The N-terminal end of a pentapeptide repeat-containing protein from Cyanophyceae poses a mixed chemical problem. Its loops interleave nonpolar side chains with asparagines, charged groups and exposed backbone, so a binder has to cover greasy patches while accommodating the polar atoms beside them. The candidate here is a helical minibinder of 88 residues. Every structure and outcome below is a computed prediction, untested by experiment.

The target sequence is: MADLSRANLSGANFRRADVSDVILCEANLNKADLRGVNLRANLFGANLSEANLSGADLSTADIREVNLSGANLENIKWDDETRWPDPTEVAKAKNIPEALKQQLGIIDTSPARG

The starting binder is: SRELRKKAYQALTEKIQELGFGQDAGIIIAAVMRFDKYLEEGDIEKLREEIKKALEEDLDEIEGLTEENIDELIDAFLEGYREELKSQ

In the starting model, the binder's first helix lies against the target's M1 to L4 and reaches its N8. The binder's second helix covers the target's A2, L4, A17 and V22, while backbone in and just before that helix hydrogen-bonds to the backbone of the target's N13. From the third helix, binder D58 and E61 form salt bridges with target R16 and R15, respectively. Each variant carries one mutation in the binder and is compared with the parent, the best design so far, which stays in place until a variant beats it.

If the Y9→H variant were made, would it lose grip on the target? Yes, its predicted grip loosens. Y9, in the first helix, rests against the target's A2 and L4, whereas histidine keeps only the contact with L4. The smaller, more polar ring probably covers this nonpolar patch less well.

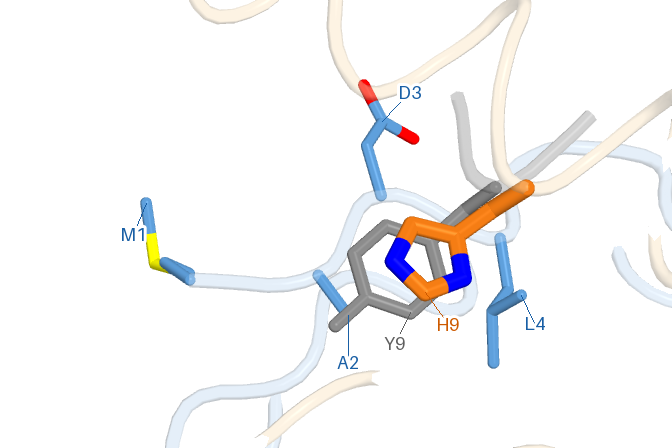
Y9→H beside target M1, A2, D3 and L4, with the old side chain in gray, the new one in orange and the target's residues in blue. Each close-up shows one of several predicted models, with close polar atoms joined by dashes; a bond that most other predictions lack is treated as absent in the text.

Suppose Y9→I were introduced instead. What would happen to binding? It is predicted to weaken sharply. The model no longer places the binder with confidence, so no new contacts can be read. Isoleucine is hydrophobic, but its short, branched shape may be unable to span the target's A2 and L4 as tyrosine does.

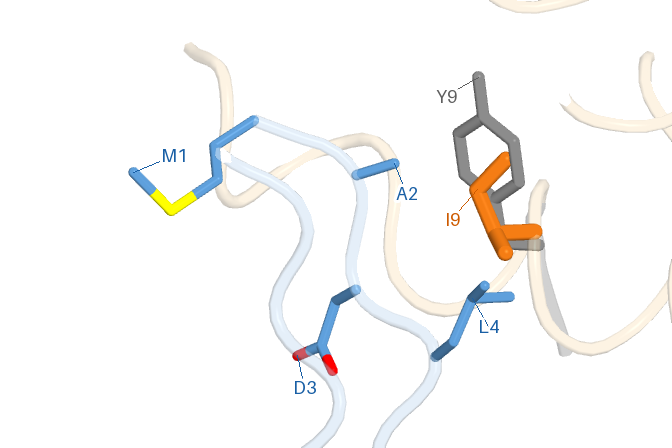
Y9→I beside target M1, A2, D3 and L4.

Which direction does binding move with T13→F? Downward, according to the prediction. T13, in the first helix, only grazes the target's L4, A7, N8 and L9, while phenylalanine presses against target N8, L9 and A12. The added packing does not explain the decline, though a bulky ring may be awkward to fit so near the target's loop.

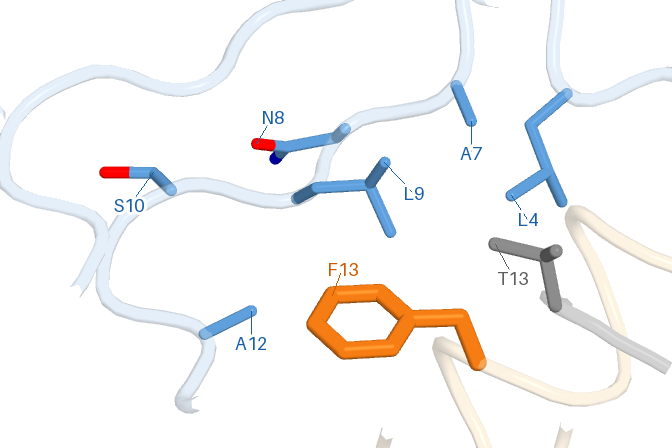
T13→F among target L4, A7, N8, L9 and A12.

Would the G26→R variant lose its grip? Yes, the predicted loss is large. G26, early in the second helix, brushes the target's A12, N13, F14 and A17, and with arginine there the binder has no reliable placement. Glycine lets a helix approach very closely, and a long, charged side chain probably finds no room.

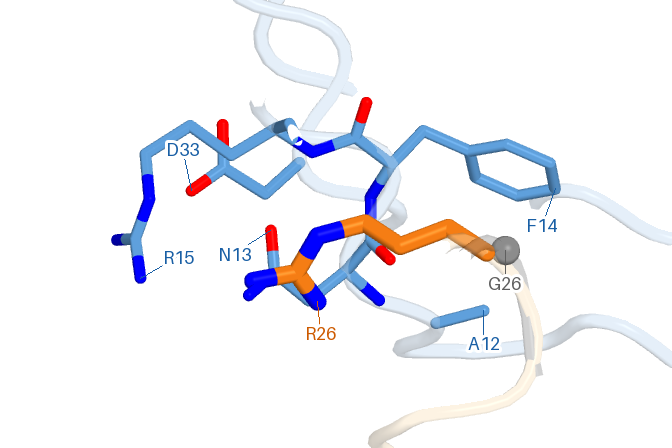
G26→R, laid onto the parent's pose, near target A12, N13, F14 and R15.

Suppose R2→Q were introduced at the start of the first helix. What would happen? Probably little change in predicted binding. Arginine makes only glancing contact with the target's M1, and glutamine is similarly loose against target M1, D3 and I23. This position appears too peripheral for its charge to matter much.

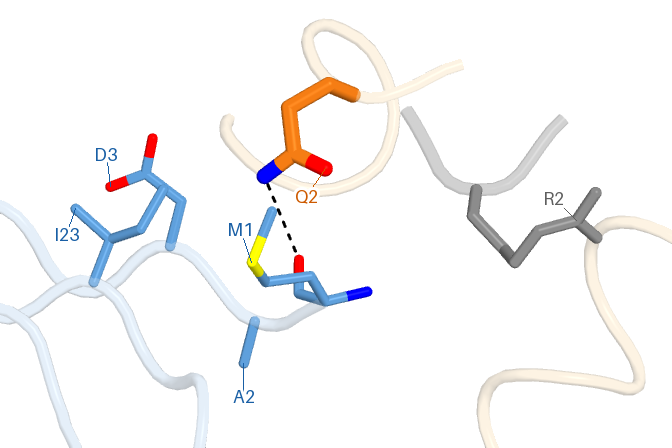
R2→Q near target M1, D3 and I23, with the old binder laid onto the new pose.

Which way does binding move with A30→I? Nowhere; the prediction stays about flat. A30, in the second helix, sits against the target's A17. Isoleucine keeps that contact and reaches target V19, but the backbone hydrogen bond between binder I27 and target N13 disappears. The gain and the loss may cancel, and the parent keeps alanine.

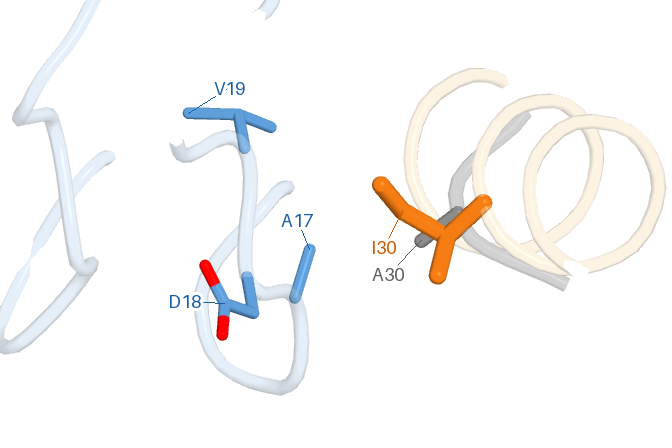
A30→I beside target A17, D18 and V19.

If the I27→K variant were made, would its hold slacken? Yes, its computed hold slackens greatly. I27, in the second helix, makes a backbone hydrogen bond to the target's N13, and the lysine variant yields no trustworthy pose. Lysine has the same backbone, so the side chain must matter, perhaps because it brings positive charge near the target's R15 and R16.

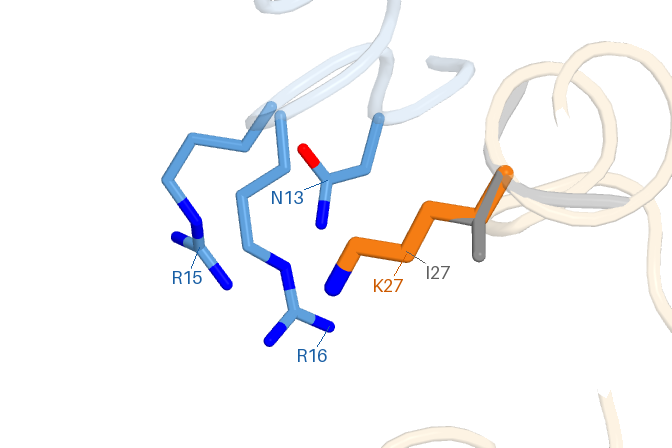
I27→K, laid onto the parent's pose, near target N13, R15 and R16.

What would happen to binding if Q23→Y were introduced? The model expects little change. Q23 lies in the loop between the first two helices and bonds backbone to backbone with the target's N13. Tyrosine preserves the bond and lays its side chain against N13 to no clear benefit, suggesting that the main chain does the work here.

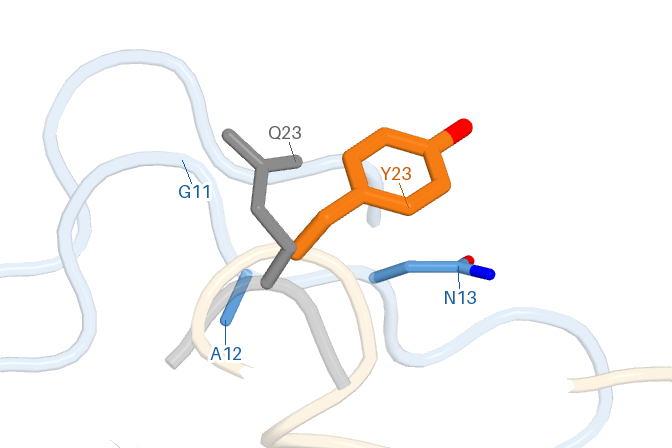
Q23→Y beside target G11, A12 and N13.

In which direction does M33→E move binding? Downward, in the model. M33, farther along the second helix, lies against the target's A2 and V22, while the glutamate variant cannot be positioned with confidence. A carboxylate is costly to bury against nonpolar groups, and the target's nearby D18 and D21 may also repel it.

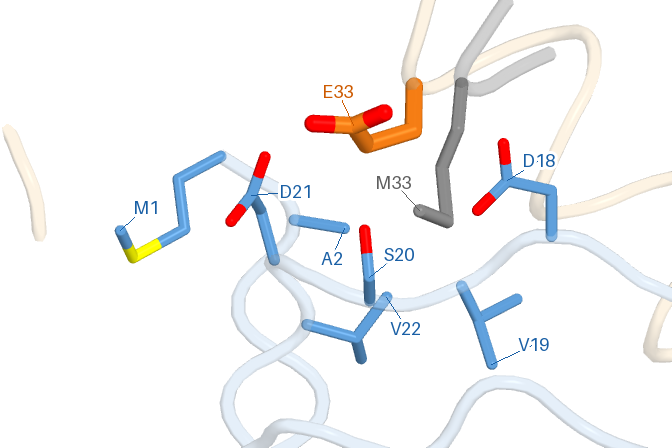
M33→E near target A2, D18, V19, D21 and V22.

Would the I27→S variant lose grip on the target? Yes, its predicted grip loosens, though less than with lysine. The pose again becomes uncertain, leaving the backbone bond to the target's N13 in doubt. Serine is neutral, so repulsion cannot explain both results. Isoleucine's nonpolar bulk may shelter that bond or steady the helix.

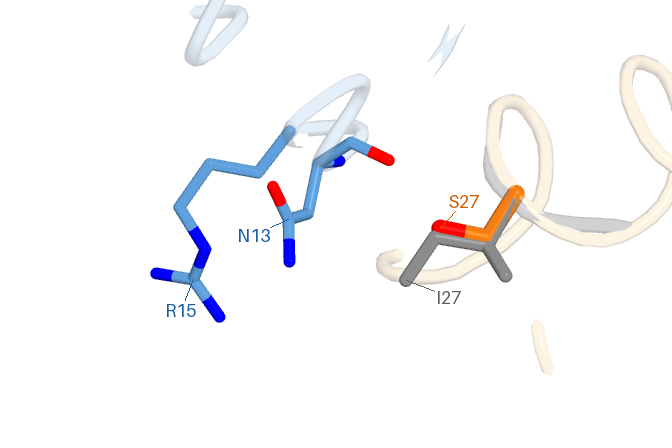
I27→S, laid onto the parent's pose, near target N13 and R15.

Suppose Y9→L were introduced. What would become of binding? It is expected to weaken severely. Tyrosine's fit against the target's A2 and L4 gives way to an uncertain pose, as it does with isoleucine. Both aliphatic replacements fare worse than histidine, which suggests that a flat ring matters more here than hydrophobicity alone.

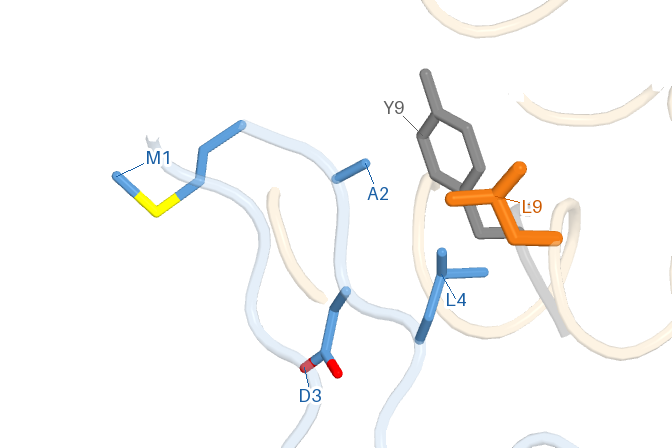
Y9→L beside target M1, A2, D3 and L4.

Which direction does binding move with K6→F? Upward, by the prediction. K6, in the first helix, leans on the target's D3 but also puts its positive charge near the target's R6. Phenylalanine retains the contact with D3 and carries no charge, so relief of that repulsion is a likely reason. This variant becomes the parent.

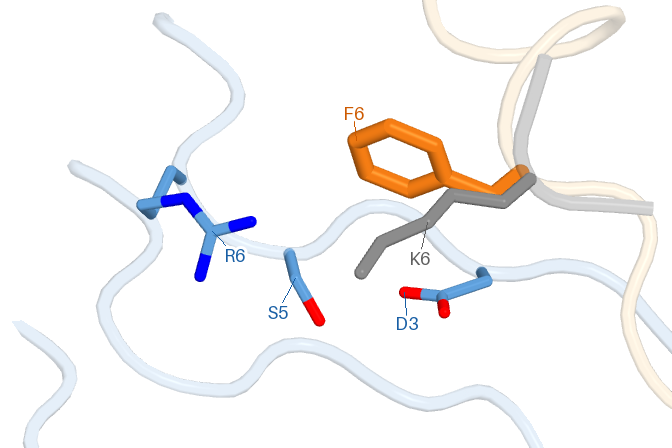
K6→F beside target D3, S5 and R6.

If the F6→E variant were made, would it lose grip? Yes, its modelled grip loosens. Glutamate still touches the target's D3, as phenylalanine does, but now sets one negative charge beside another. With target D3 and R6 both close by, either charge meets a repelling neighbor, which may be why the neutral ring does best. F6 stays.

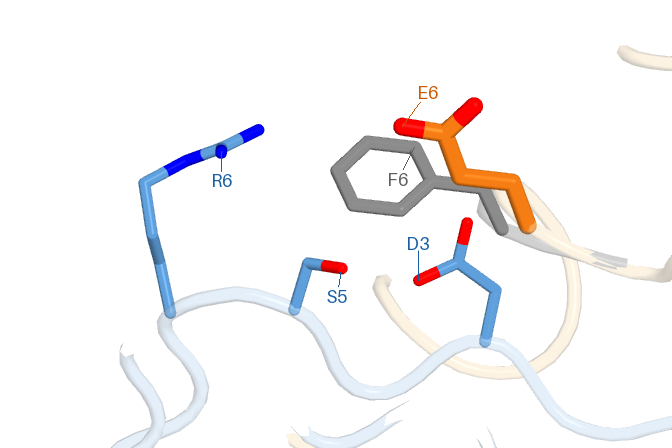
F6→E beside target D3, S5 and R6.

Suppose M33→I were introduced. What would happen to binding? It is predicted to improve. Methionine touches the target's A2 and V22, isoleucine only A2, and binder L4 also loses its contact with target I23. These contacts do not account for the gain; possibly a compact, less flexible nonpolar side chain settles more easily. The new parent carries F6 and I33.

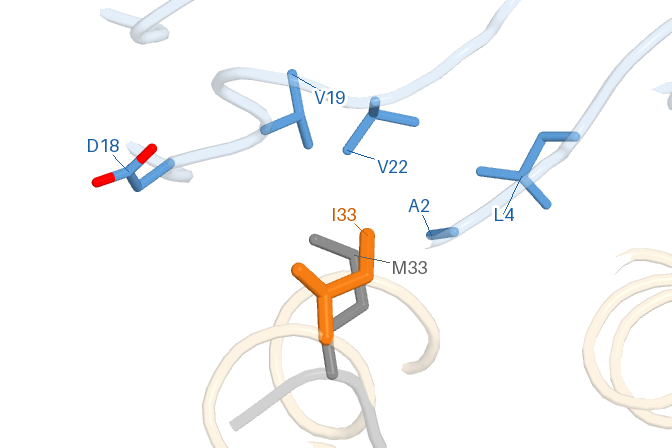
M33→I near target A2, L4, V19 and V22.

Where does binding go with Q17→H? Upward, as computed. Q17, late in the first helix, hydrogen-bonds to the backbone of the target's N8. Histidine keeps that bond and also rests against N8, so its ring seems to add a snug fit without giving up the polar partner. H17 joins F6 and I33 in the parent.

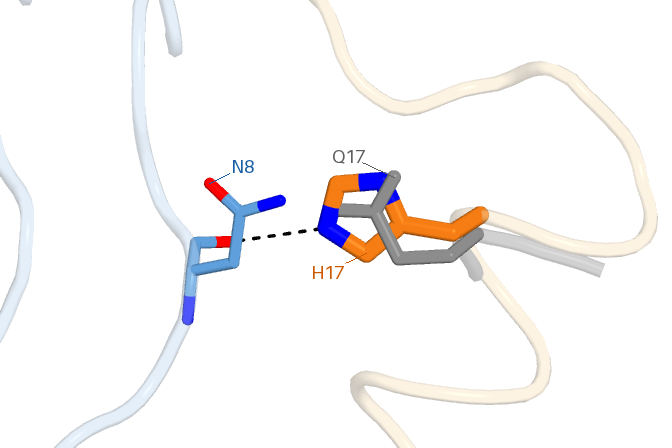
Q17→H beside target N8.

Would the G26→Q variant lose its hold on the target? Yes, and by a wide predicted margin. In the current parent, G26 makes its own backbone hydrogen bond to the target's N13, whereas glutamine leaves the model without a dependable pose. Since this neutral side chain fares badly as arginine does, crowding is a likelier cause than charge.

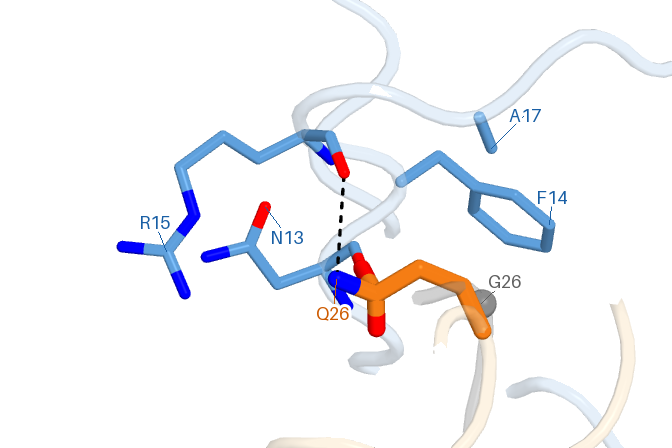
G26→Q near target N13, F14, R15 and A17.

Suppose A30→M were introduced. How would binding respond? The model expects it to weaken. Alanine touches only the target's A17, and methionine adds target F14 and V19. However, binder G26 loses its backbone bond to target N13, and binder I27 no longer rests against that residue. As with isoleucine, extra bulk appears to disturb the fit at N13, this time at a net cost.

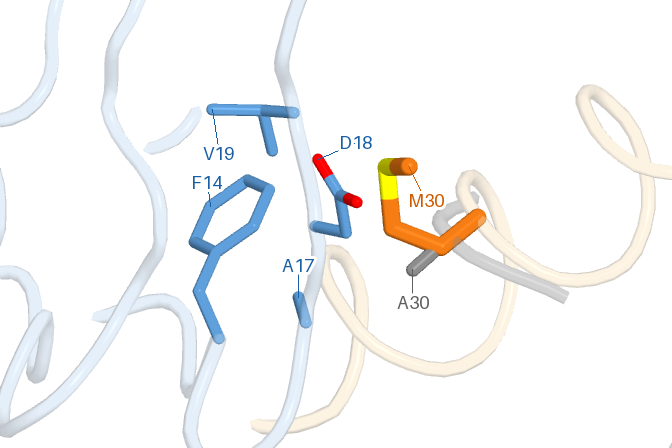
A30→M beside target F14, A17, D18 and V19.

Which direction does binding move with G26→F? Steeply downward, in the prediction. Phenylalanine nestles against the target's L4, F14, A17 and V19, and binder F6 gains a contact with target R6. Yet the backbone bonds from binder positions 26 and 27 to target N13 both vanish. The ring probably props the helix away from the loop, and the added hydrophobic contact does not compensate.

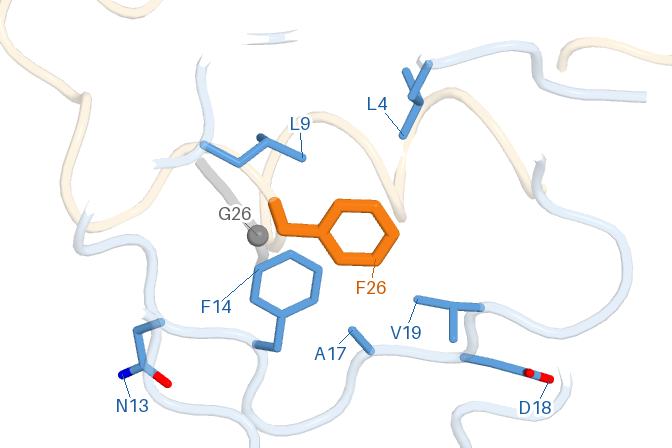
G26→F among target L4, N13, F14, A17 and V19.

If the L4→N variant were made, would it lose grip on the target? No, its predicted grip stays about the same. Binder L4, near the start of the first helix, has no consistent target contact in this parent, and asparagine merely skims the target's M1, D3 and I23. The position seems to contribute little, and leucine stays.

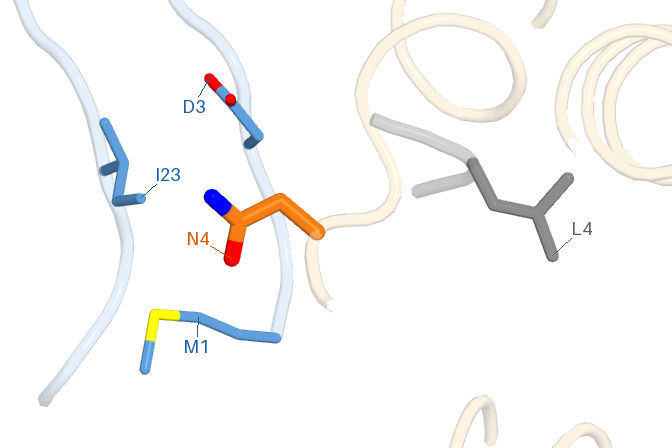
L4→N near target M1, D3 and I23, with the old binder laid onto the new pose.

The best design overall carries K6→F + Q17→H + M33→I. It is predicted to bind far better than the starting binder, and its interface is modelled with confidence.

Its sequence is: SRELRFKAYQALTEKIHELGFGQDAGIIIAAVIRFDKYLEEGDIEKLREEIKKALEEDLDEIEGLTEENIDELIDAFLEGYREELKSQ

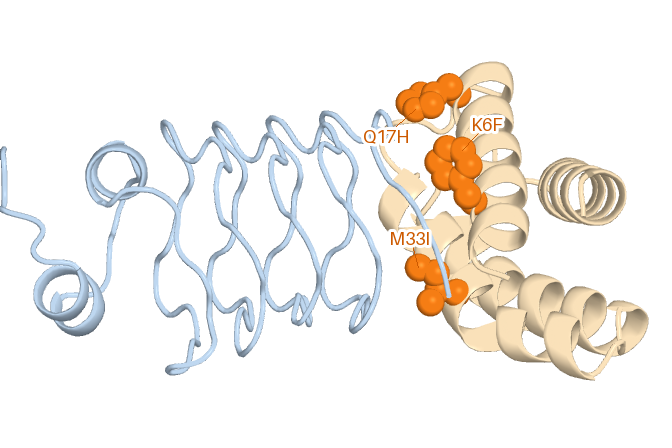
The whole final complex, with the target in pale blue, the binder in pale orange and the side chains that differ from the start as orange spheres.

The predictions favor a binder that lies close to the target's N13, with backbone hydrogen bonds from binder positions 23, 26 and 27. That approach calls for glycine at 26, isoleucine rather than a polar residue at 27, and a modest side chain at 30, where alanine meets target A17. Over the target's A2 and L4, the models favor tyrosine at binder position 9 and a compact nonpolar residue at 33, with binder I29 also covering target L4 and binder R5 resting on target M1. Position 6 does best with an uncharged ring against target D3, and position 17 with a histidine that both bonds to and rests on target N8. Binder positions 2 and 4, and the side chain at 23, tolerate the changes tried. The things to avoid are charge at 6, 27 or 33, aliphatic replacements at 9, a bulky ring at 13, and any added packing that comes at the expense of the backbone bonds to the target's N13.